The target is a DUF2190 domain-containing protein from Bacillota.

Target sequence, possibly one domain of the protein: MNISLNGYGTGYVTLEAAEGLTEGVLAKISANHTAAAAGDGEAFIGPVLSVRDGLALCQLSGICTVAYTGGAPTLGYDMLAADASGGIKTTEAGGRTVLVTAVDSTAMTAEILL

Starting nanobody (VHH) binder, numbered sequentially along the chain: QVQLQESGGGLVQAGGSLRLSCATSTHLSSLYAVAWFRQAPGKEREFVAVLAIEPGFTDYANSVKNRFTISRDNAKNTVYLQMNSLKPEDTAVYYCAALTYFASSKTVGNYNNWGQGTQVTVSS

A model of the two together, with the target as the first chain:
């Protein structure tokens, strides 16, 4: 379902996939209309849901649940970056501030709003 | 914790069909993906098929494309694997697994919830 309220619904975009991009990682914009994997410590635009025929389907808005490394994200607004493993970590700089709506410290996952 | 229960395995002759079922203890909409993996004797567990729950994407290992179909019944919280044109090399224990967070859905190590497995044996 892609029809949503502003700021609450899931939005998707299709971008050109940079060489080597796979599903299951967080993306960044690496060139015009082009998604690449966000590197460790970098800000991200959202999950890469599929890569097919050189095109990446990316989630840019809405809720997603991601794994975290290091300290647990703080409920409410927290600054997050991609980690080395395809999930997120908290950061003091260079990341993206998102709304954290849930943290599961046993599973080491966080629910975030993009 | 998501609990998974496979059923539908058995013995079948080459060229035959089986349908595996994976009942989950939670609504499918709360999962990111449900996948089937298989393990033949002496081999590592390998990816077979995945249903990424939202937006409903499916994918398959090359060895089973056009023969296997993954599907779901949301009312029954069940995912199915329809296996047609079975070959002796499809003989394995088939495992259902569920992914509860965003990660690569074909990577066995990302799955944190597993069923007990069901044996499929294809005789020549």
């Amino acid at each position: 379902m892609n029809i949503s309220l502003n700021g609450y619904g899931t939005g998707y975009v299709t971008l050109e996939a940079a060489e080597g991009l796979t599903e299951g990682v967080l993306a960044k914009i690496s060139a015009n209309h082009t998604a690449a994997a966000a590197g460790d410590g970098e800000a991200f635009i959202g999950p890469v849901l599929s890569v097919r025929d050189g095109l990446a389907l990316c989630q840019l808005s809405g809720i997603c649940t991601v794994a975290y490394t290091g300290g647990a994200p703080t409920l409410g607004y927290d600054m997050l970056a991609a980690d080395a493993s395809g999930g997120i970590k908290t950061t003091e700089a260079g990341g993206r501030t998102v709304l954290v709506t849930a943290v599961d410290s046993t599973a080491m996952t966080a629910e975030i709003l993009l | 914790q998501v609990q998974l229960q496979e059923s539908g395995g058995g013995l079948v002759q080459a060229g035959g069909s089986l349908r595996l079922s994976c009942a989950t203890s939670t609504h499918l909409s709360s999962l990111y993906a449900v996948a089937w993996f298989r393990q033949a004797p002496g081999k590592e567990r390998e990816f077979v098929a995945v249903l990424a729950i939202e937006p409903g994407f499916t994918d398959y290992a090359n060895s089973v494309k056009n023969r296997f179909t993954i599907s779901r019944d949301n009312a029954k919280n069940t995912v199915y694997l329809q296996m047609n044109s079975l070959k002796p090399e499809d003989t394995a224990v088939y495992y259902c697994a569920a992914l509860t967070y965003f990660a690569s859905s074909k990577t066995v190590g990302n799955y944190n919830n597993w069923g007990q497995g069901t044996q499929v044996t294809v005789s020549s």

None of these binders has been made or tested, and all structures and binding effects are computed predictions.

## Mutant 1: Y101L

Predicted binding strength for the Y101L mutant is far lower than for the starting design. In the binder's CDR3 loop, Y101 lies against target T65, A67 and T109. With leucine there, the complex cannot be modelled with confidence, so there are no new contacts to inspect. A reasonable inference is that this patch of strands needs a broad, flat ring, which a shorter, branched side chain cannot imitate. The starting design remains the running best.

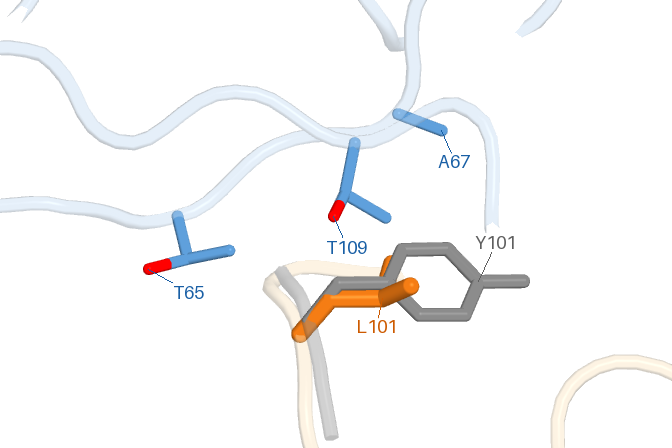
Y101L beside target T65, A67 and T109, with the old side chain in gray, the new one in orange and target residues in blue. The close-ups each come from a single predicted structure, whose polar contacts are dashed; the text goes by what most predictions agree on, which may be fewer bonds.

## Mutant 2: A103R

Predicted affinity for the A103R mutant goes down. Binder A103 only grazes target E23 and G24. An arginine near a glutamate might suggest a salt bridge, but R103 engages these residues no better than alanine does. Elsewhere, the backbone of binder S29 gains a hydrogen bond to target S4. The contacts do not explain the decline, and the change is dropped.

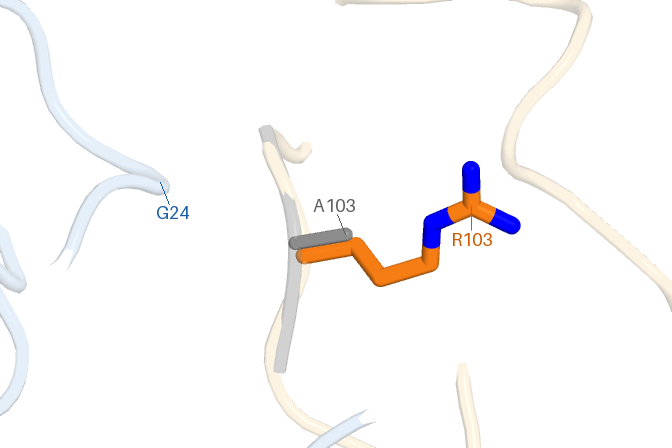
A103R beside target G24.

## Mutant 3: P55F

With P55F, the binder is expected to bind more tightly. In CDR2, P55 scarcely reaches target Y12, L49 and L57, whereas phenylalanine rests against all of them. These aromatic and aliphatic side chains form a hydrophobic patch, and the larger ring probably buries surface that proline leaves uncovered. This mutant becomes the running best.

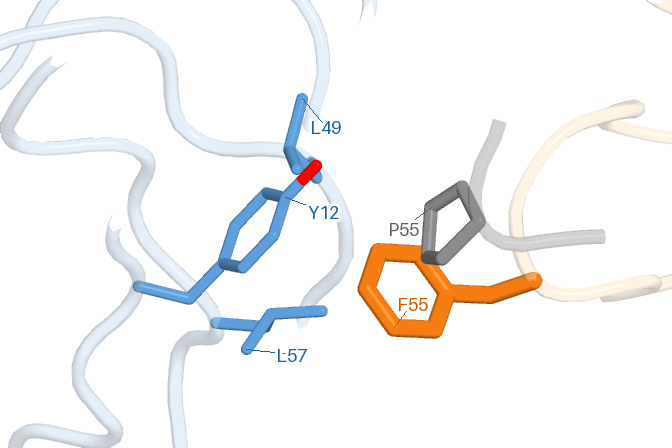
P55F with target Y12, L49 and L57.

## Mutant 4: F102L

Modelled binding strength for the F102L mutant is lower than for the running best. Binder F102 sits among target G24, V25, L26, P47, V48, L49 and V66, and its backbone hydrogen bonds to that of target T65. Leucine keeps the bond and most of the packing but loses target V48 and L49. That shorter reach may account for the cost in this background, and the change is set aside.

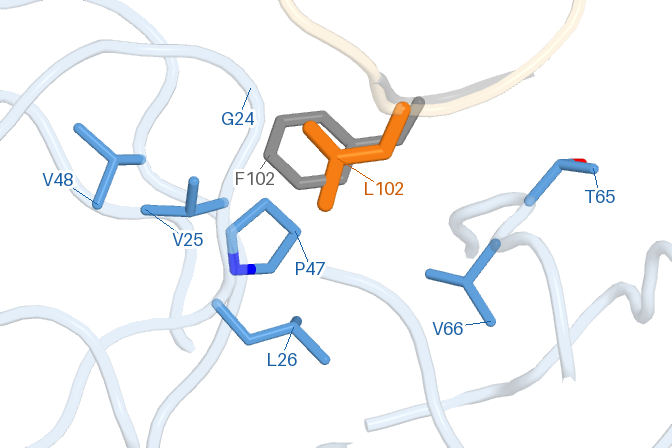
F102L among target G24, V25, L26, P47, V48, T65 and V66.

## Mutant 5: A52L

Predicted affinity for the A52L mutant stays about the same. Binder A52 has no lasting contact with the target, while leucine reaches target L49. In exchange, binder F102 loses its contact with that same residue, and hydrogen bonds disappear between binder Y32 and the target T65 backbone and between binder E54 and target Y12. The gain and losses plausibly cancel, and the running best is unchanged.

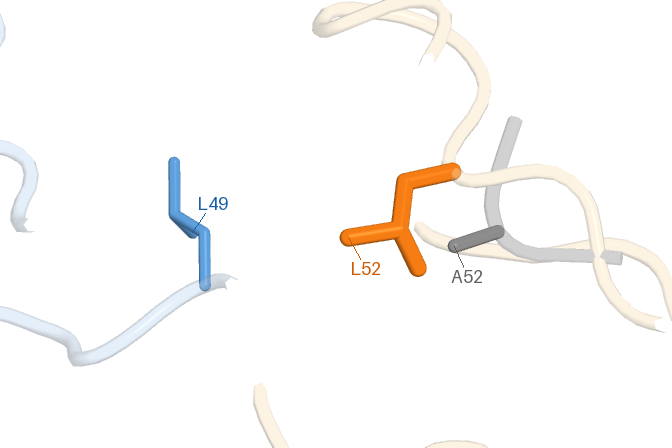
A52L beside target L49.

## Mutant 6: E54N/F102L

With E54N/F102L, the binder is expected to bind much less tightly. Binder E54 hydrogen bonds to target Y12, but the shorter, neutral asparagine finds no stable partner. Binder L102 again falls short of target V48 and L49, and binder F57 comes away from target L57, although the binder S30 backbone gains a hydrogen bond to target N6. The drop exceeds that for F102L alone, suggesting that E54N adds its own cost here. Neither change is kept.

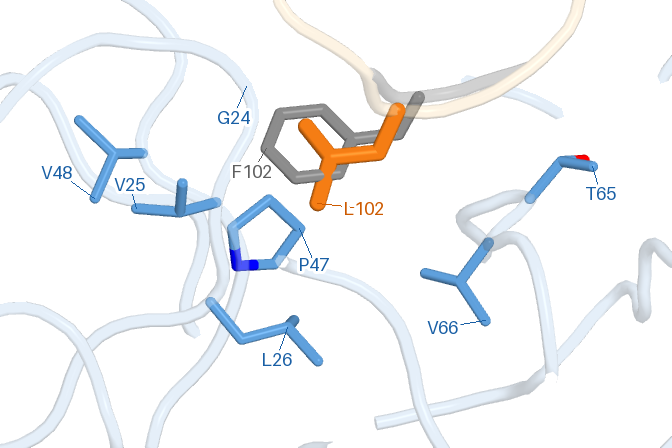
F102L in this mutant, with target G24, V25, L26, P47, V48, T65 and V66.

## Mutant 7: E54N/F102L/S104N

Computed binding strength for the E54N/F102L/S104N mutant is lower than for the running best. Binder L102 gives up the same contacts as before, while N54 now lies against target N6 and G7. Binder S104 only brushes target E23 and G24, but the longer N104 settles against E23. Because S104N is the sole difference from the previous mutant, it appears to soften the loss. The combination is still not carried forward.

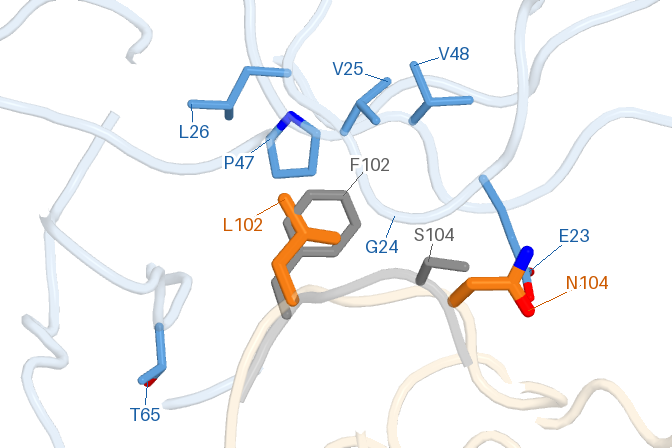
F102L and S104N with target E23, G24, V25, L26, P47, V48 and T65.

## Mutant 8: E54N/T100L

Predicted affinity for the E54N/T100L mutant goes down sharply. Binder position 54 loses its hydrogen bond to target Y12, and position 100 its faint contact with target T65. Binder Y32 also loses its bond to the target T65 backbone, and binder F57 leaves target L57. A new salt bridge from binder D59 to target R52 apparently cannot compensate. The cost cannot be divided between the changes, and both are dropped.

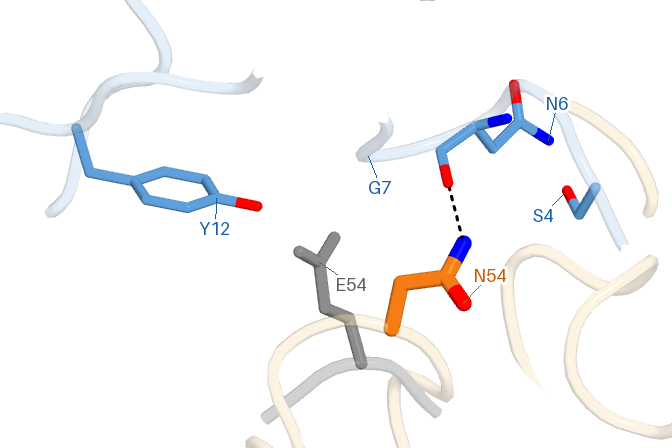
E54N with target S4, N6, G7 and Y12.

## Mutant 9: S104R

With S104R, the binder is expected to bind about as tightly as the running best. Where serine skims target E23 and G24, arginine lies against G24 and hydrogen bonds to the backbone of target S85. These contacts may only just repay the cost of ordering a long, flexible side chain and partly removing its charge from water. The running best keeps S104.

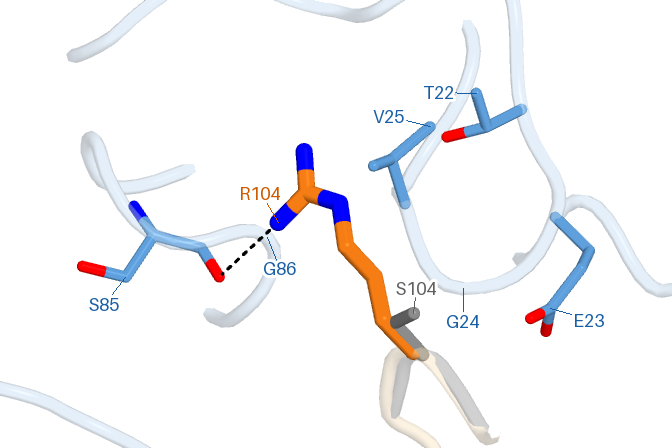
S104R with target T22, E23, G24, V25, S85 and G86.

## Mutant 10: Y32F/T100L

Predicted binding strength for the Y32F/T100L mutant is far lower than for the running best. Binder Y32, in CDR1, hydrogen bonds to the backbone of target T65, a residue that binder T100 lightly touches. Each change removes a hydroxyl, which might leave the edge of this target strand without a polar partner. However, the mutant yields no reliable model of the complex, and neither change is isolated, so the cause is uncertain. Neither is kept.

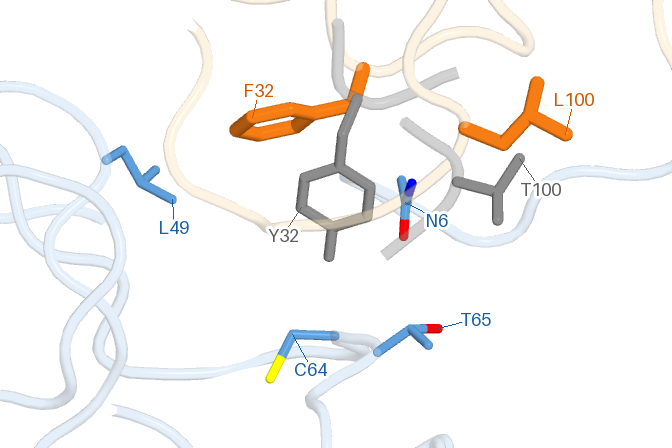
Y32F and T100L with target N6, L49, C64 and T65.

## Mutant 11: A52L/F57I/S104N

Predicted affinity for the A52L/F57I/S104N mutant goes up. Binder F57 rests on target S50 and L57, whereas I57 rests on target L49 and L57, a more hydrophobic pairing. Binder L52 comes just within reach of target L49, and binder N104 leans on target E23 and hydrogen bonds to its backbone.

The surroundings adjust too. Binder E54 trades its bond to target Y12 for contact with target N6, binder Y32 loses its bond to target T65, and binder F55 leaves target L57. A better fit around target L49 and E23 may outweigh these losses, though this mutant alone cannot credit any single change. All three join P55F in the running best.

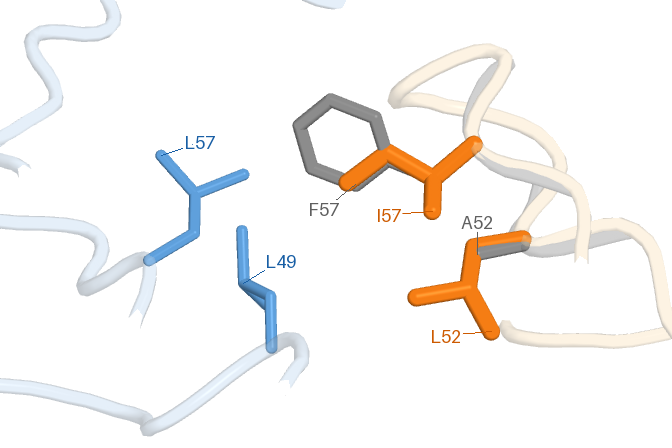
F57I and A52L with target L49 and L57, the old binder laid onto the new pose.

## Mutant 12: E54Y/K106H

With E54Y/K106H, the binder is expected to bind less tightly. Binder E54 sits against target N6, but the bulkier tyrosine only grazes target N6 and G7. Binder H106 forms a hydrogen bond to target E23, which K106 hardly reaches, while binder N104 loses its packing there. The new bond may simply displace an existing interaction, but either change could be responsible for the decline. Both are discarded.

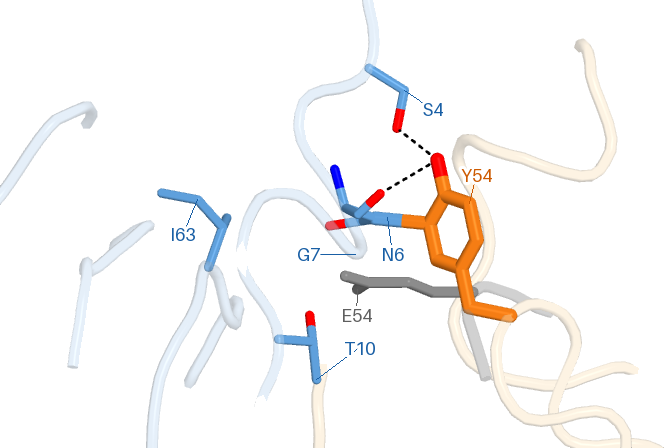
E54Y with target S4, N6, G7, T10 and I63.

## Mutant 13: A103R

Modelled binding strength for the A103R mutant is about level with the running best. As before, arginine and alanine alike only skim target E23 and G24. Elsewhere, target T10 gains a hydrogen bond from binder E54 and contact with binder F55, without a clear benefit. Arginine here helps in neither background, and A103 stays.

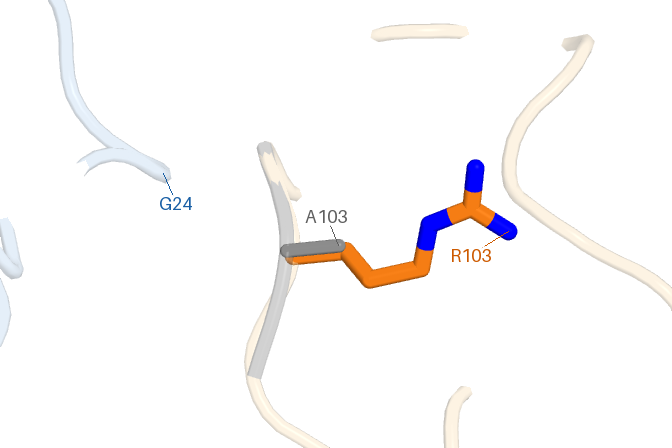
A103R next to target G24.

## Mutant 14: K106T

Predicted affinity for the K106T mutant stays about the same. Both lysine and threonine at this binder position make only glancing contact with target E23. Removing the positive charge has little effect, which suggests that the lysine gains little from the nearby glutamate. The running best keeps K106.

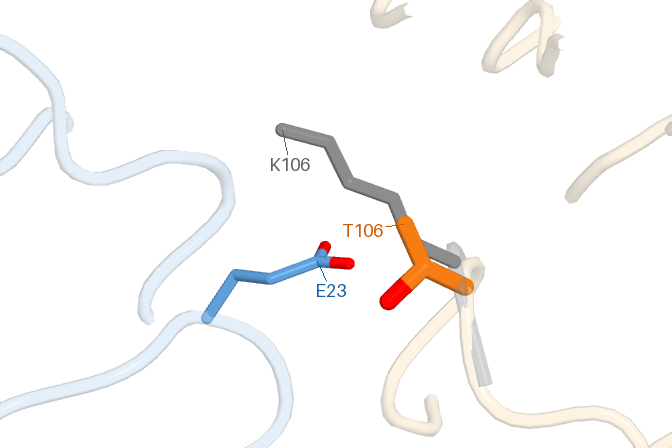
K106T beside target E23.

## Mutant 15: E54T

With E54T, the binder is expected to bind about as tightly as before. Contact at binder position 54 shifts from target N6 to G7, and binder F55 picks up target T10. The glutamate no longer hydrogen bonds to target Y12 in the running best, which may be why it can be replaced so easily. The change is not carried forward.

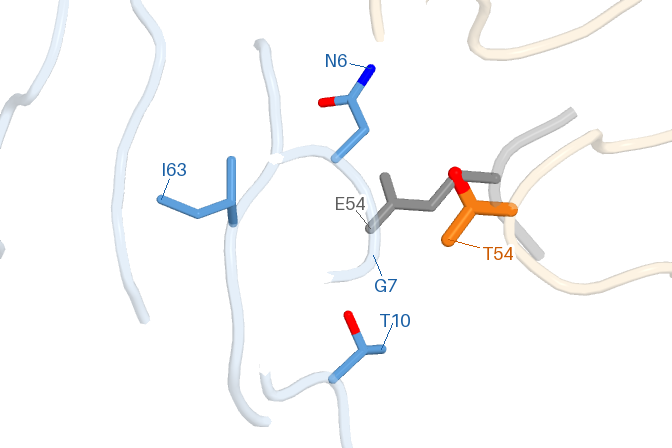
E54T with target N6, G7, T10 and I63.

## Mutant 16: T100L/F102L

Computed binding strength for the T100L/F102L mutant is higher than for the running best. Binder L100, like threonine, only brushes target T65. Binder L102 loses target V48 but retains target G24, V25, L26, P47 and V66, along with the backbone bond to T65. Binder Y101 gains target V66, while binder N104 loses its bond to the target E23 backbone.

Both changes appear earlier only in mutants predicted to be weaker, so context matters. By now F102 has no contact with target L49 to lose, and the paired leucines may let CDR3 settle differently. Neither is tested alone in this background, and they enter the running best together.

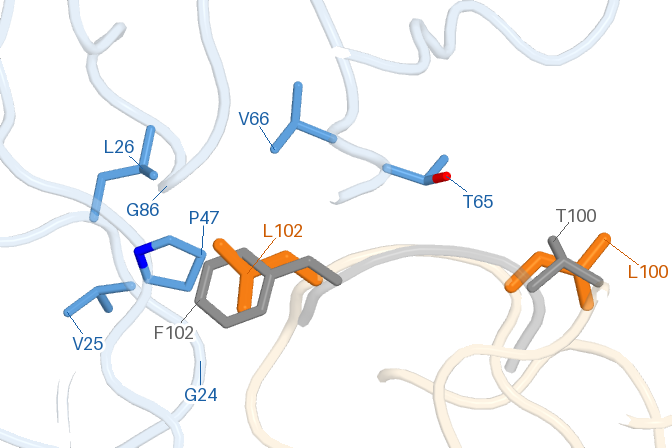
F102L and T100L with target G24, V25, L26, P47, T65, V66 and G86.

## Mutant 17: K106R

Predicted affinity for the K106R mutant stays about the same. Arginine keeps the positive charge and offers more hydrogen bond donors, yet it remains at the fringe of target E23, just as lysine does. Together with K106T, this suggests that binder position 106 contributes little. The running best is unchanged.

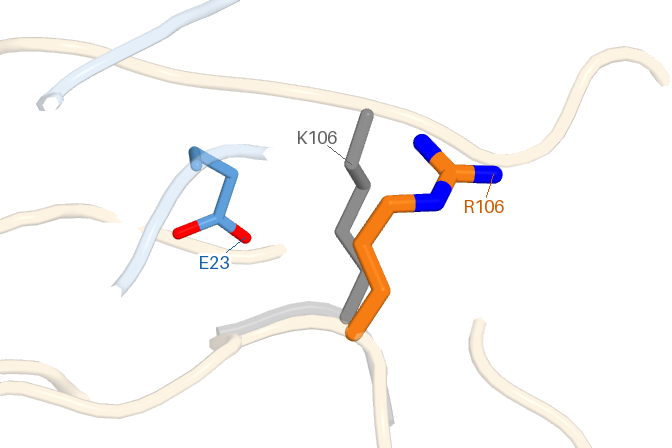
K106R beside target E23.

## Mutant 18: I57F

With I57F, the binder is expected to bind less tightly. Restoring the original phenylalanine preserves contact with target L57 but loses target L49. This reversal isolates one of the changes in mutant 11 and supports a real contribution from isoleucine in the model. Its compact, branched shape probably fits these target leucines better than a flat ring does. Binder I57 stays.

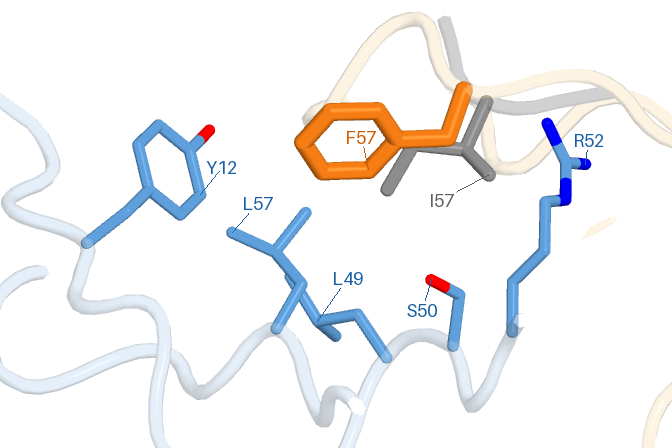
I57F with target Y12, L49, S50, R52 and L57.

## Mutant 19: S29K/Y101F/K106Y

Predicted binding strength for the S29K/Y101F/K106Y mutant is lower than for the running best. Binder position 29 has no persistent target contact with either side chain. Binder F101 keeps the tyrosine's contacts with target T65, V66, A67 and T109. Binder Y106 rests against target E23 more fully than lysine does, and binder Y32 gains a hydrogen bond to that glutamate. These contacts do not account for the decline, and no single change can be blamed. None is kept.

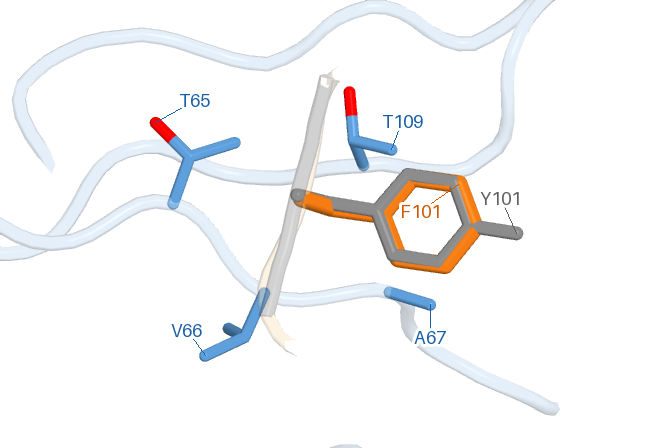
Y101F with target T65, V66, A67 and T109.

## The final design and what the target favors

The overall best is mutant 16, which carries A52L/P55F/F57I/T100L/F102L/S104N. It is predicted to bind far more strongly than the starting design, and its interface is modelled with confidence.

Final sequence: QVQLQESGGGLVQAGGSLRLSCATSTHLSSLYAVAWFRQAPGKEREFVAVLLIEFGITDYANSVKNRFTISRDNAKNTVYLQMNSLKPEDTAVYYCAALLYLANSKTVGNYNNWGQGTQVTVSS

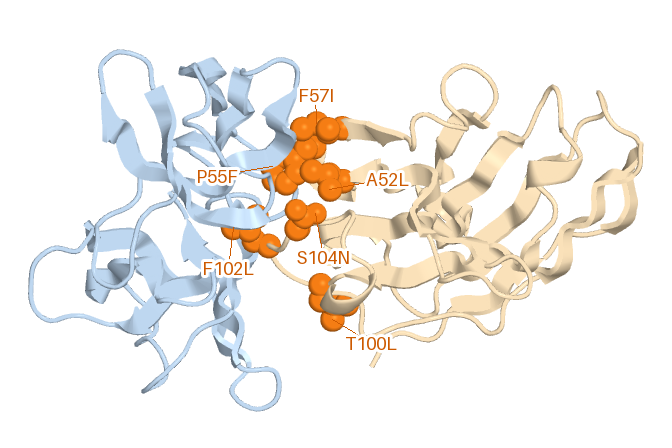
The whole final complex, with the target in pale blue, the binder in pale orange and side chains that differ from the start as orange spheres.

The predictions favor a binder whose CDR2 covers the hydrophobic surface around target L49. An aromatic ring at binder position 55 meets target Y12, L49 and Q59, and a branched aliphatic side chain at position 57 meets target L49 and L57. Single changes support both choices. Binder L52 also contacts target L49, though it brings no clear gain alone.

In CDR3, the predictions favor tyrosine at position 101, lying across target T65, V66, A67 and T109. Position 102 needs a hydrophobic side chain among target G24, V25, L26, P47 and V66, with its backbone bonded to target T65. Leucine is favored there only in the later background, together with L100. Polar contacts complete the interface: binder S105 hydrogen bonds to target E23, while target R52 takes a backbone hydrogen bond from binder T58 and a salt bridge from binder D59. These binder positions are never varied, so their importance is untested.

The predictions argue against leucine at binder position 101, a return to proline at 55 or phenylalanine at 57, and probably asparagine at 54 while the glutamate bonds to target Y12. They offer no reward for placing arginine near target E23 at binder positions 103, 104 or 106. Above all, they favor closely fitted hydrophobic side chains, each judged alongside its neighbors, over added charge at the rim.